# Reshaping a helical minibinder against MoaD

The binder covered one face of MoaD, a molybdenum cofactor biosynthesis protein from Methanotrichaceae. This face is a patch of β-strands bearing hydrophobic side chains, bordered by loops and short helical stretches rich in polar and charged residues. All structures and binding outcomes described here were computed, and none came from experiment.

Target sequence: MIIRLKAFARFRDLLGGEMVVELPEGSTVFELLKRLASRSTDLSDQIFDASGKVKDDVNVMVKGRHFESLEGSETVLTDGDEVALFPVVVGG

Starting binder, 85 residues: SREDRLNRVIVALFPQIHAVWGRVKHFPSDRRVRRAFRKATQAFAKLIRATSTDDDRLFERRERQTVRAIRRAQRVVARAERAAQ

Predicted complex (target, then binder):
């Protein structure tokens, strides 16, 4: 399946803003984030903590909602989903 | 550049939505609070989508709609917070 990713702030600097990600059918937000993290150590460090958990300052908008209002990182993605990736902004 | 300017607008609005979510999550059964927040995130999603177009009028309209929806969600959650005291 195909996911349309938009990255913002420091994630935009690392990923180039917009990209398409291929994932197996039934993949979750967690699996998307693991795919992104595999691109570099810098991305891995910005997405996951030392225990392998998604950092609290990583925010995902998918299906028109913040992922924590869904199933969090276990939210199942659908082919053609638009996903926006944000860090928590300083001061926010 | 134009893309940098549009990105800055999106990045400036996201903390406001995130702050509203931090308050909304304490009212999971409140239909008015859930609806107001959903409208704000839906408006924001449309604004994000508008960054992929060459239509600045559409982007500006979506920005205004997002700002209004955030303000409404702030008022709705504040009312729920006062009622909960």
């Amino acid at each position: 399946m195909i996911i349309r990713l938009k990255a913002f702030a420091r994630f935009r600097d690392l990923l180039g803003g917009e990209m398409v990600v291929e994932l197996p059918e039934g993949s979750t937000v967690f699996e998307l984030l693991k795919r992104l993290a595999s691109r570099s150590t810098d991305l891995s460090d910005q997405i996951f903590d030392a225990s392998g958990k998604v950092k609290d300052d990583v925010n995902v908008m998918v299906k028109g909602r913040h992922f924590e209002s869904l199933e969090g990182s276990e939210t199942v993605l659908t082919d053609g989903d638009e996903v926006a990736l944000f860090p928590v902004v300083v001061g926010g | 550049s134009r893309e940098d300017r549009l990105n800055r607008v999106i990045v400036a609005l996201f903390p406001q939505i995130h702050a509203v979510w931090g308050r909304v999550k304490h009212f999971p059964s409140d239909r008015r609070v859930r609806r107001a927040f959903r409208k704000a995130t839906q408006a924001f999603a449309k604004l994000i989508r508008a960054t992929s177009t060459d239509d600045d009028r559409l982007f500006e309209r979506r920005e205004r709609q997002t700002v209004r929806a955030i303000r409404r969600a702030q008022r709705v959650v504040a009312r729920a917070e006062r009622a909960a005291q």

The binder used its first two helices. Its I10, V11, F14, F44 and I48 covered the patch formed by target F8, M61 and F86. Around the rim, binder D4 and N7 met target R12, W21 lay against target E68 and S69, and R49 paired with target E82. Each round applied changes to the running best and was judged against it.

## Round 1: F14V and Q42H

With F14V in helix 1 and Q42H in helix 2, the design was predicted to bind more weakly, and the starting sequence was retained. F14 had rested against target N59, H66 and F86, whereas Q42 only grazed target G64. The variant could not be placed reliably on the target. Losing the large ring was a plausible cause, but neither change was tested alone.

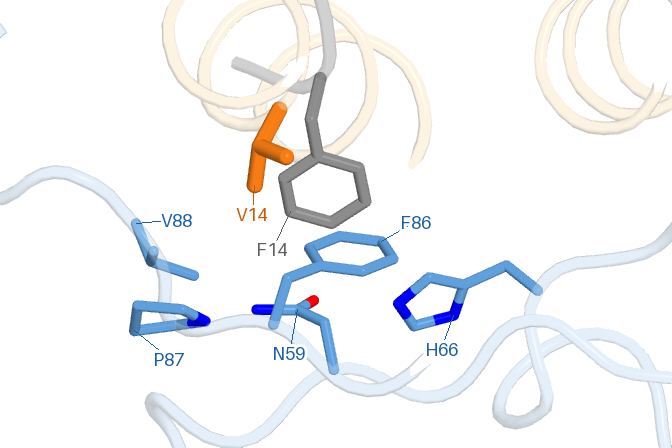
F14V near target N59, H66 and F86, with the old side chain gray, the new one orange and target residues blue. In every panel, a dashed line is a polar contact in that particular model; a bond that most other predictions lack is treated as absent in the text.

## Round 2: T41E

T41E, in helix 2, was predicted to improve binding greatly and became the running best. Threonine had touched target M61 and hydrogen-bonded to the backbone of target G64. Glutamate lay along target R65 and hydrogen-bonded to the H66 backbone and to S69. Its reach and negative charge probably suited these hydrogen-bond donors and the nearby arginine. Binder H18 also gained a hydrogen bond to target H66.

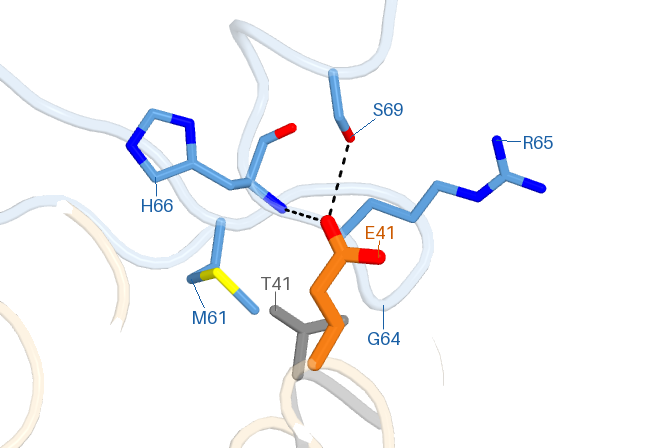
T41E with target M61, G64, R65, H66 and S69.

## Round 3: G22Q and V67R

G22Q in helix 1 and V67R in helix 3 together gave a better predicted binder, and both were kept. Glutamine brushed target E68, where glycine had made no lasting contact, and position 67 stayed off the interface. These contacts explained little. Replacing glycine may have steadied the helix, but the credit could not be divided.

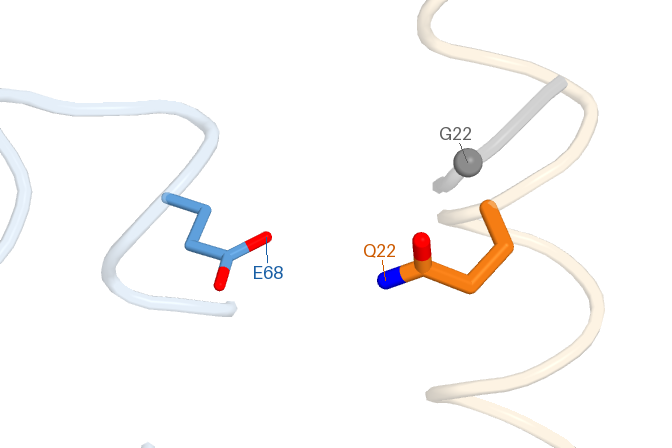
G22Q beside target E68.

## Round 4: F44Y and I48M

Predicted binding was much weaker with F44Y and I48M, both in helix 2, and the pair was discarded. Tyrosine kept contact with target M61 but lost F86. Methionine still touched target F8, M61 and A84, but the backbone hydrogen bond from position 48 to target K6 disappeared. An added hydroxyl or a longer, more flexible chain may have disturbed the fit over this hydrophobic patch.

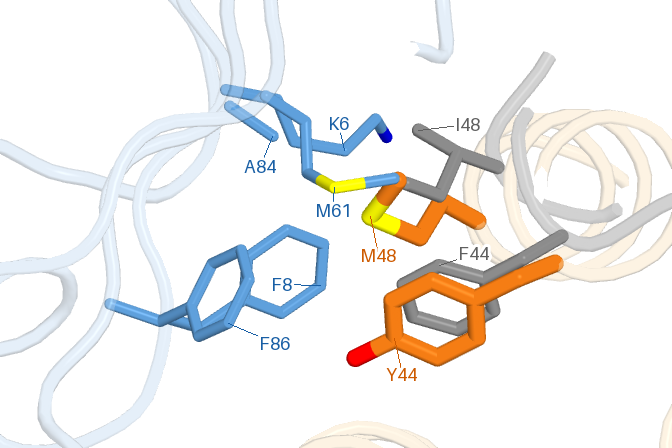
F44Y and I48M with target K6, F8, M61, A84 and F86.

## Round 5: N7Q

The helix 1 change N7Q was predicted to tighten binding and joined the running best. Asparagine had simply leaned against target R12. Glutamine, one methylene longer, kept that contact, added target F8 and hydrogen-bonded to the backbone of target A7 and A9. The extra length apparently brought its amide within reach of the main chain.

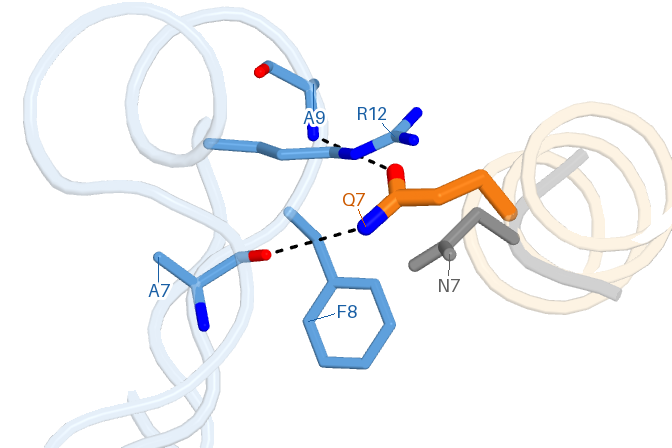
N7Q with target A7, F8, A9 and R12.

## Round 6: Q7D and T51M

Combining Q7D in helix 1 with T51M in helix 2 gave a poorer predicted binder, which was set aside. Aspartate retained target R12 and the A9 backbone bond but lost A7 and F8. Methionine, lacking threonine's hydroxyl, traded a hydrogen bond to target K6 for contact with F8. Either loss could have mattered.

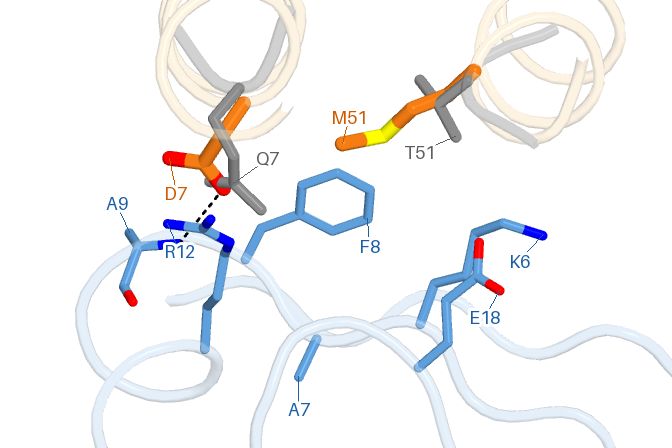
Q7D and T51M with target K6, A7, F8, A9 and R12.

## Round 7: S29G and F44L

S29G, in a loop, and F44L, in helix 2, were together expected to hurt binding, so the running best stood. Position 29 had no persistent target contact in either form. Leucine reached target M61 but not F86, and binder F14 lost target N59 and M61. The cause could have been the smaller side chain, a floppier loop or both.

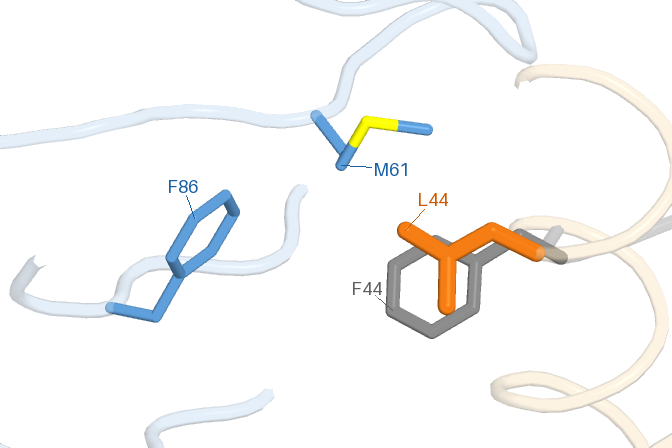
F44L with target M61 and F86.

## Round 8: Q7D

On its own, Q7D was predicted to impair binding and was rejected. Aspartate formed a salt bridge with target R12 and kept F8 and the A9 backbone bond, but lost the bond to target A7. Binder V11 also slipped away from target A9. A favorable charge apparently did not make up for the shorter side chain.

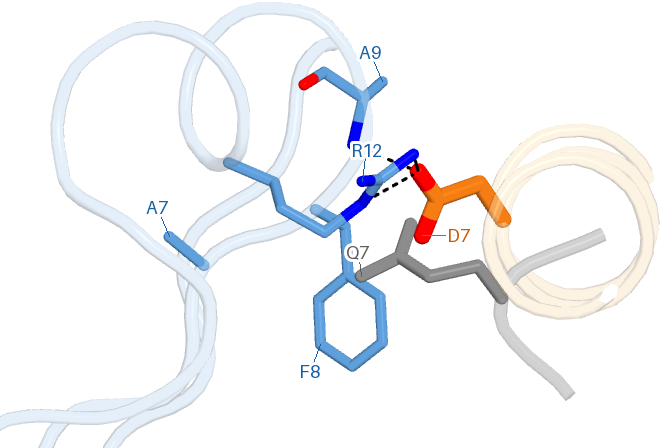
Q7D with target A7, F8, A9 and R12.

## Round 9: E41D and I48L

The helix 2 pair E41D and I48L was predicted to bind far more weakly and was dropped. In the running best, E41 formed a salt bridge with target R65 alongside its hydrogen bonds, and I48 touched target F8, M61, A84 and F86. The variant had no dependable bound arrangement. Both changes preserved chemical character, suggesting that length or branching mattered at one or both sites.

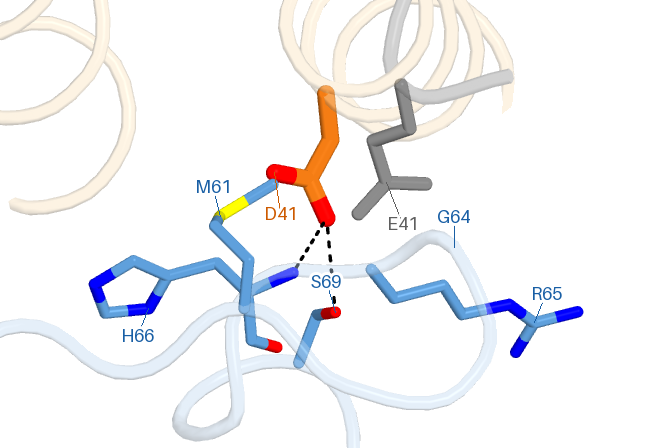
E41D near target R65, H66 and S69.

## Round 10: V76A

V76A, in helix 3, left predicted binding essentially unchanged and was not adopted. Neither valine nor alanine made lasting contact with the target, consistent with a position outside the interface.

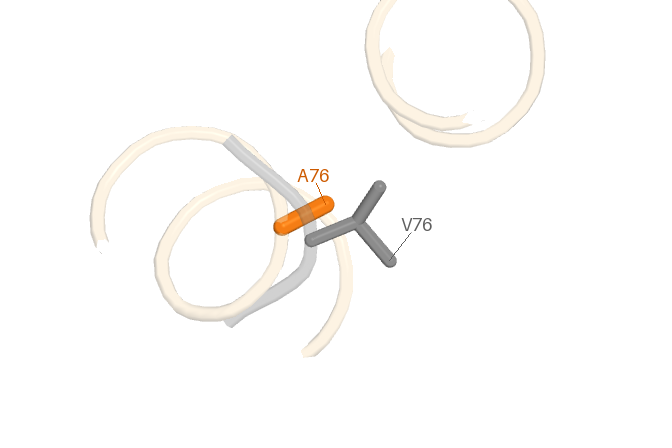
V76A, with no target residue close enough to be drawn.

## Round 11: E41S and A78G

With E41S in helix 2 and A78G in helix 3, predicted binding fell sharply, and neither was kept. Serine hydrogen-bonded to the backbone of target G64, as threonine once had, and gave up R65, H66 and S69. That echo of the starting design pointed to position 41, although glycine at the noncontacting position 78 could also have loosened its helix.

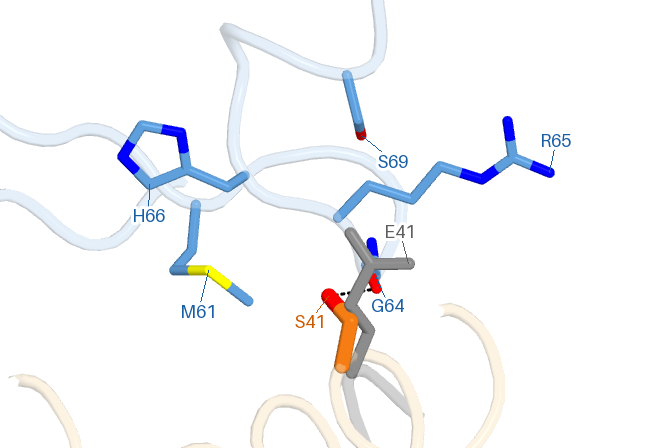
E41S with target G64, R65, H66 and S69.

## Round 12: L6Y

L6Y, in helix 1, gave about the same predicted binding, so leucine stayed. Neither side chain engaged the target steadily. Binder H18 picked up a contact with target V90, without evident benefit.

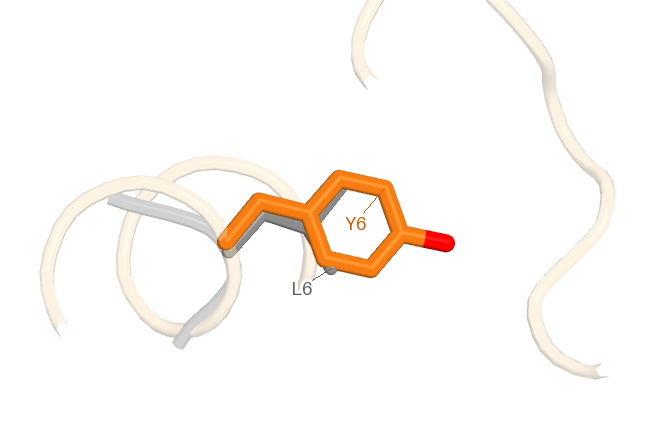
L6Y, with no target residue near enough to show.

## Round 13: F14V and A45Q

F14V in helix 1 and A45Q in helix 2 made a much poorer predicted binder and were discarded. F14 had spanned target N59, M61, H66, F86 and V88, while A45 sat against target G64. As in round 1, no trustworthy complex emerged. Valine was probably too small to replace the ring, though glutamine might also have crowded the target loop.

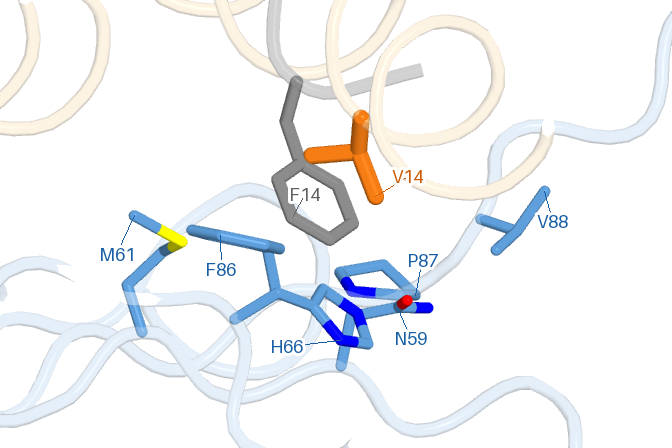
F14V near target N59, M61, H66, F86 and V88.

## Round 14: F14L and E41Q

Together, F14L in helix 1 and E41Q in helix 2 were expected to hurt binding badly, and the running best was retained. Leucine held target N59 and F86 but lost M61, H66 and V88. Glutamine preserved the hydrogen bonds to target H66 and S69 but, being neutral, lost the R65 salt bridge. The costs of lost bulk and lost charge could not be separated.

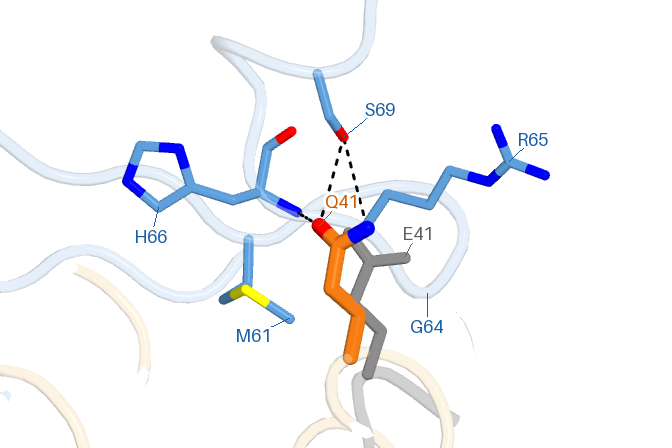
E41Q with target R65, H66 and S69.

## Round 15: P15A and F44L

The design carrying P15A in helix 1 and F44L in helix 2 was predicted to bind more tightly and became the running best. Alanine lightly touched target V88, where proline had no steady contact. Leucine again kept target M61 and lost F86, so the contacts did not explain the gain. Removing a proline may have regularized helix 1. Because F44L had also appeared in the weaker design of round 7, its own effect remained uncertain.

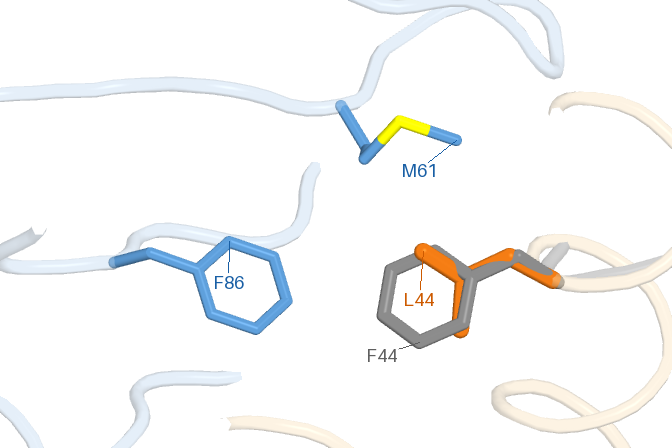
F44L beside target M61 and F86.

## Round 16: W21R

W21R, in helix 1, was predicted to impair binding severely and was rejected. Tryptophan had lain against target H66, E68 and S69 and hydrogen-bonded to E68. Arginine added a salt bridge with E68 and a hydrogen bond to S69. However, binder E41 lost its own bond to target S69, and binder H18 its bond to target H66. The broad, rigid indole probably supported this network better than a flexible charged chain did.

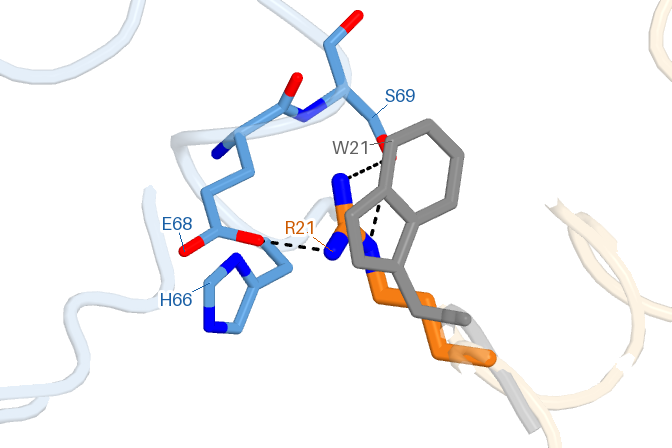
W21R with target H66, E68 and S69.

## Round 17: Q7E

Predicted binding was about equal with Q7E, in helix 1, and glutamine was retained. Glutamate kept target F8 and the A9 backbone bond, lost the A7 bond and gained a salt bridge with R12. Aspartate had made a similar trade and fared worse, suggesting that length mattered more here than charge.

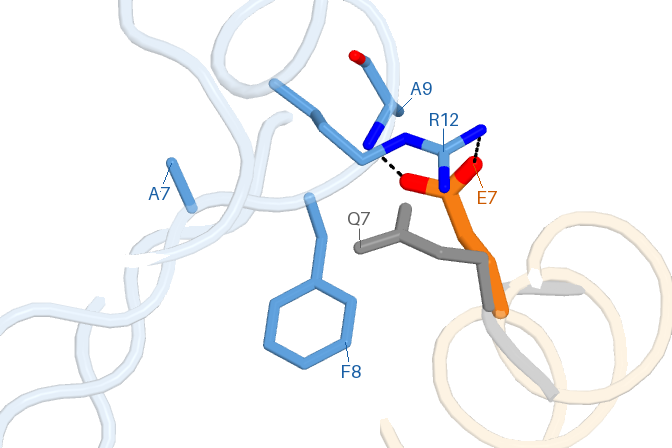
Q7E with target A7, F8, A9 and R12.

## The resulting design

The best design came from round 15 and carried N7Q, P15A, G22Q, T41E, F44L and V67R. It had a confidently modelled interface and was predicted to bind far more tightly than the start.

Final sequence: SREDRLQRVIVALFAQIHAVWQRVKHFPSDRRVRRAFRKAEQALAKLIRATSTDDDRLFERRERQTRRAIRRAQRVVARAERAAQ

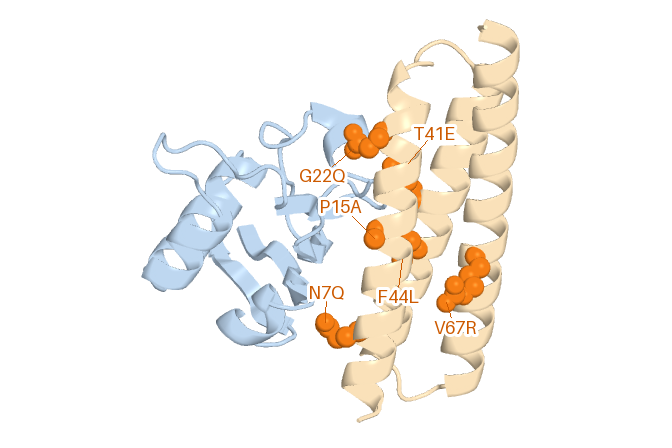
The final complex, with the target pale blue, the binder pale orange and side chains that differ from the start as orange spheres.

## What this target asks of a binder

The predictions favored hydrophobic cover for target F8, M61 and F86, supplied by binder I10, V11, F14, L44 and I48. Phenylalanine at 14 and isoleucine at 48 were the safest choices, although their replacements were only tested alongside other changes. Position 44 accommodated phenylalanine or leucine.

At the rim, the clearest preferences were glutamate at binder position 41, reaching target R65, H66 and S69, and tryptophan beside it at 21. Position 7 favored glutamine or glutamate, long enough to lie across target F8 and R12 and bond to the neighboring backbone. The final model also kept salt bridges from binder D4 and R49 to target R12 and E82, and hydrogen bonds from binder T51 and S52 to target K6.

The predictions argued against shortening the side chains at 7, 14 or 41, and against adding a salt bridge at the expense of shape, as Q7D and W21R did.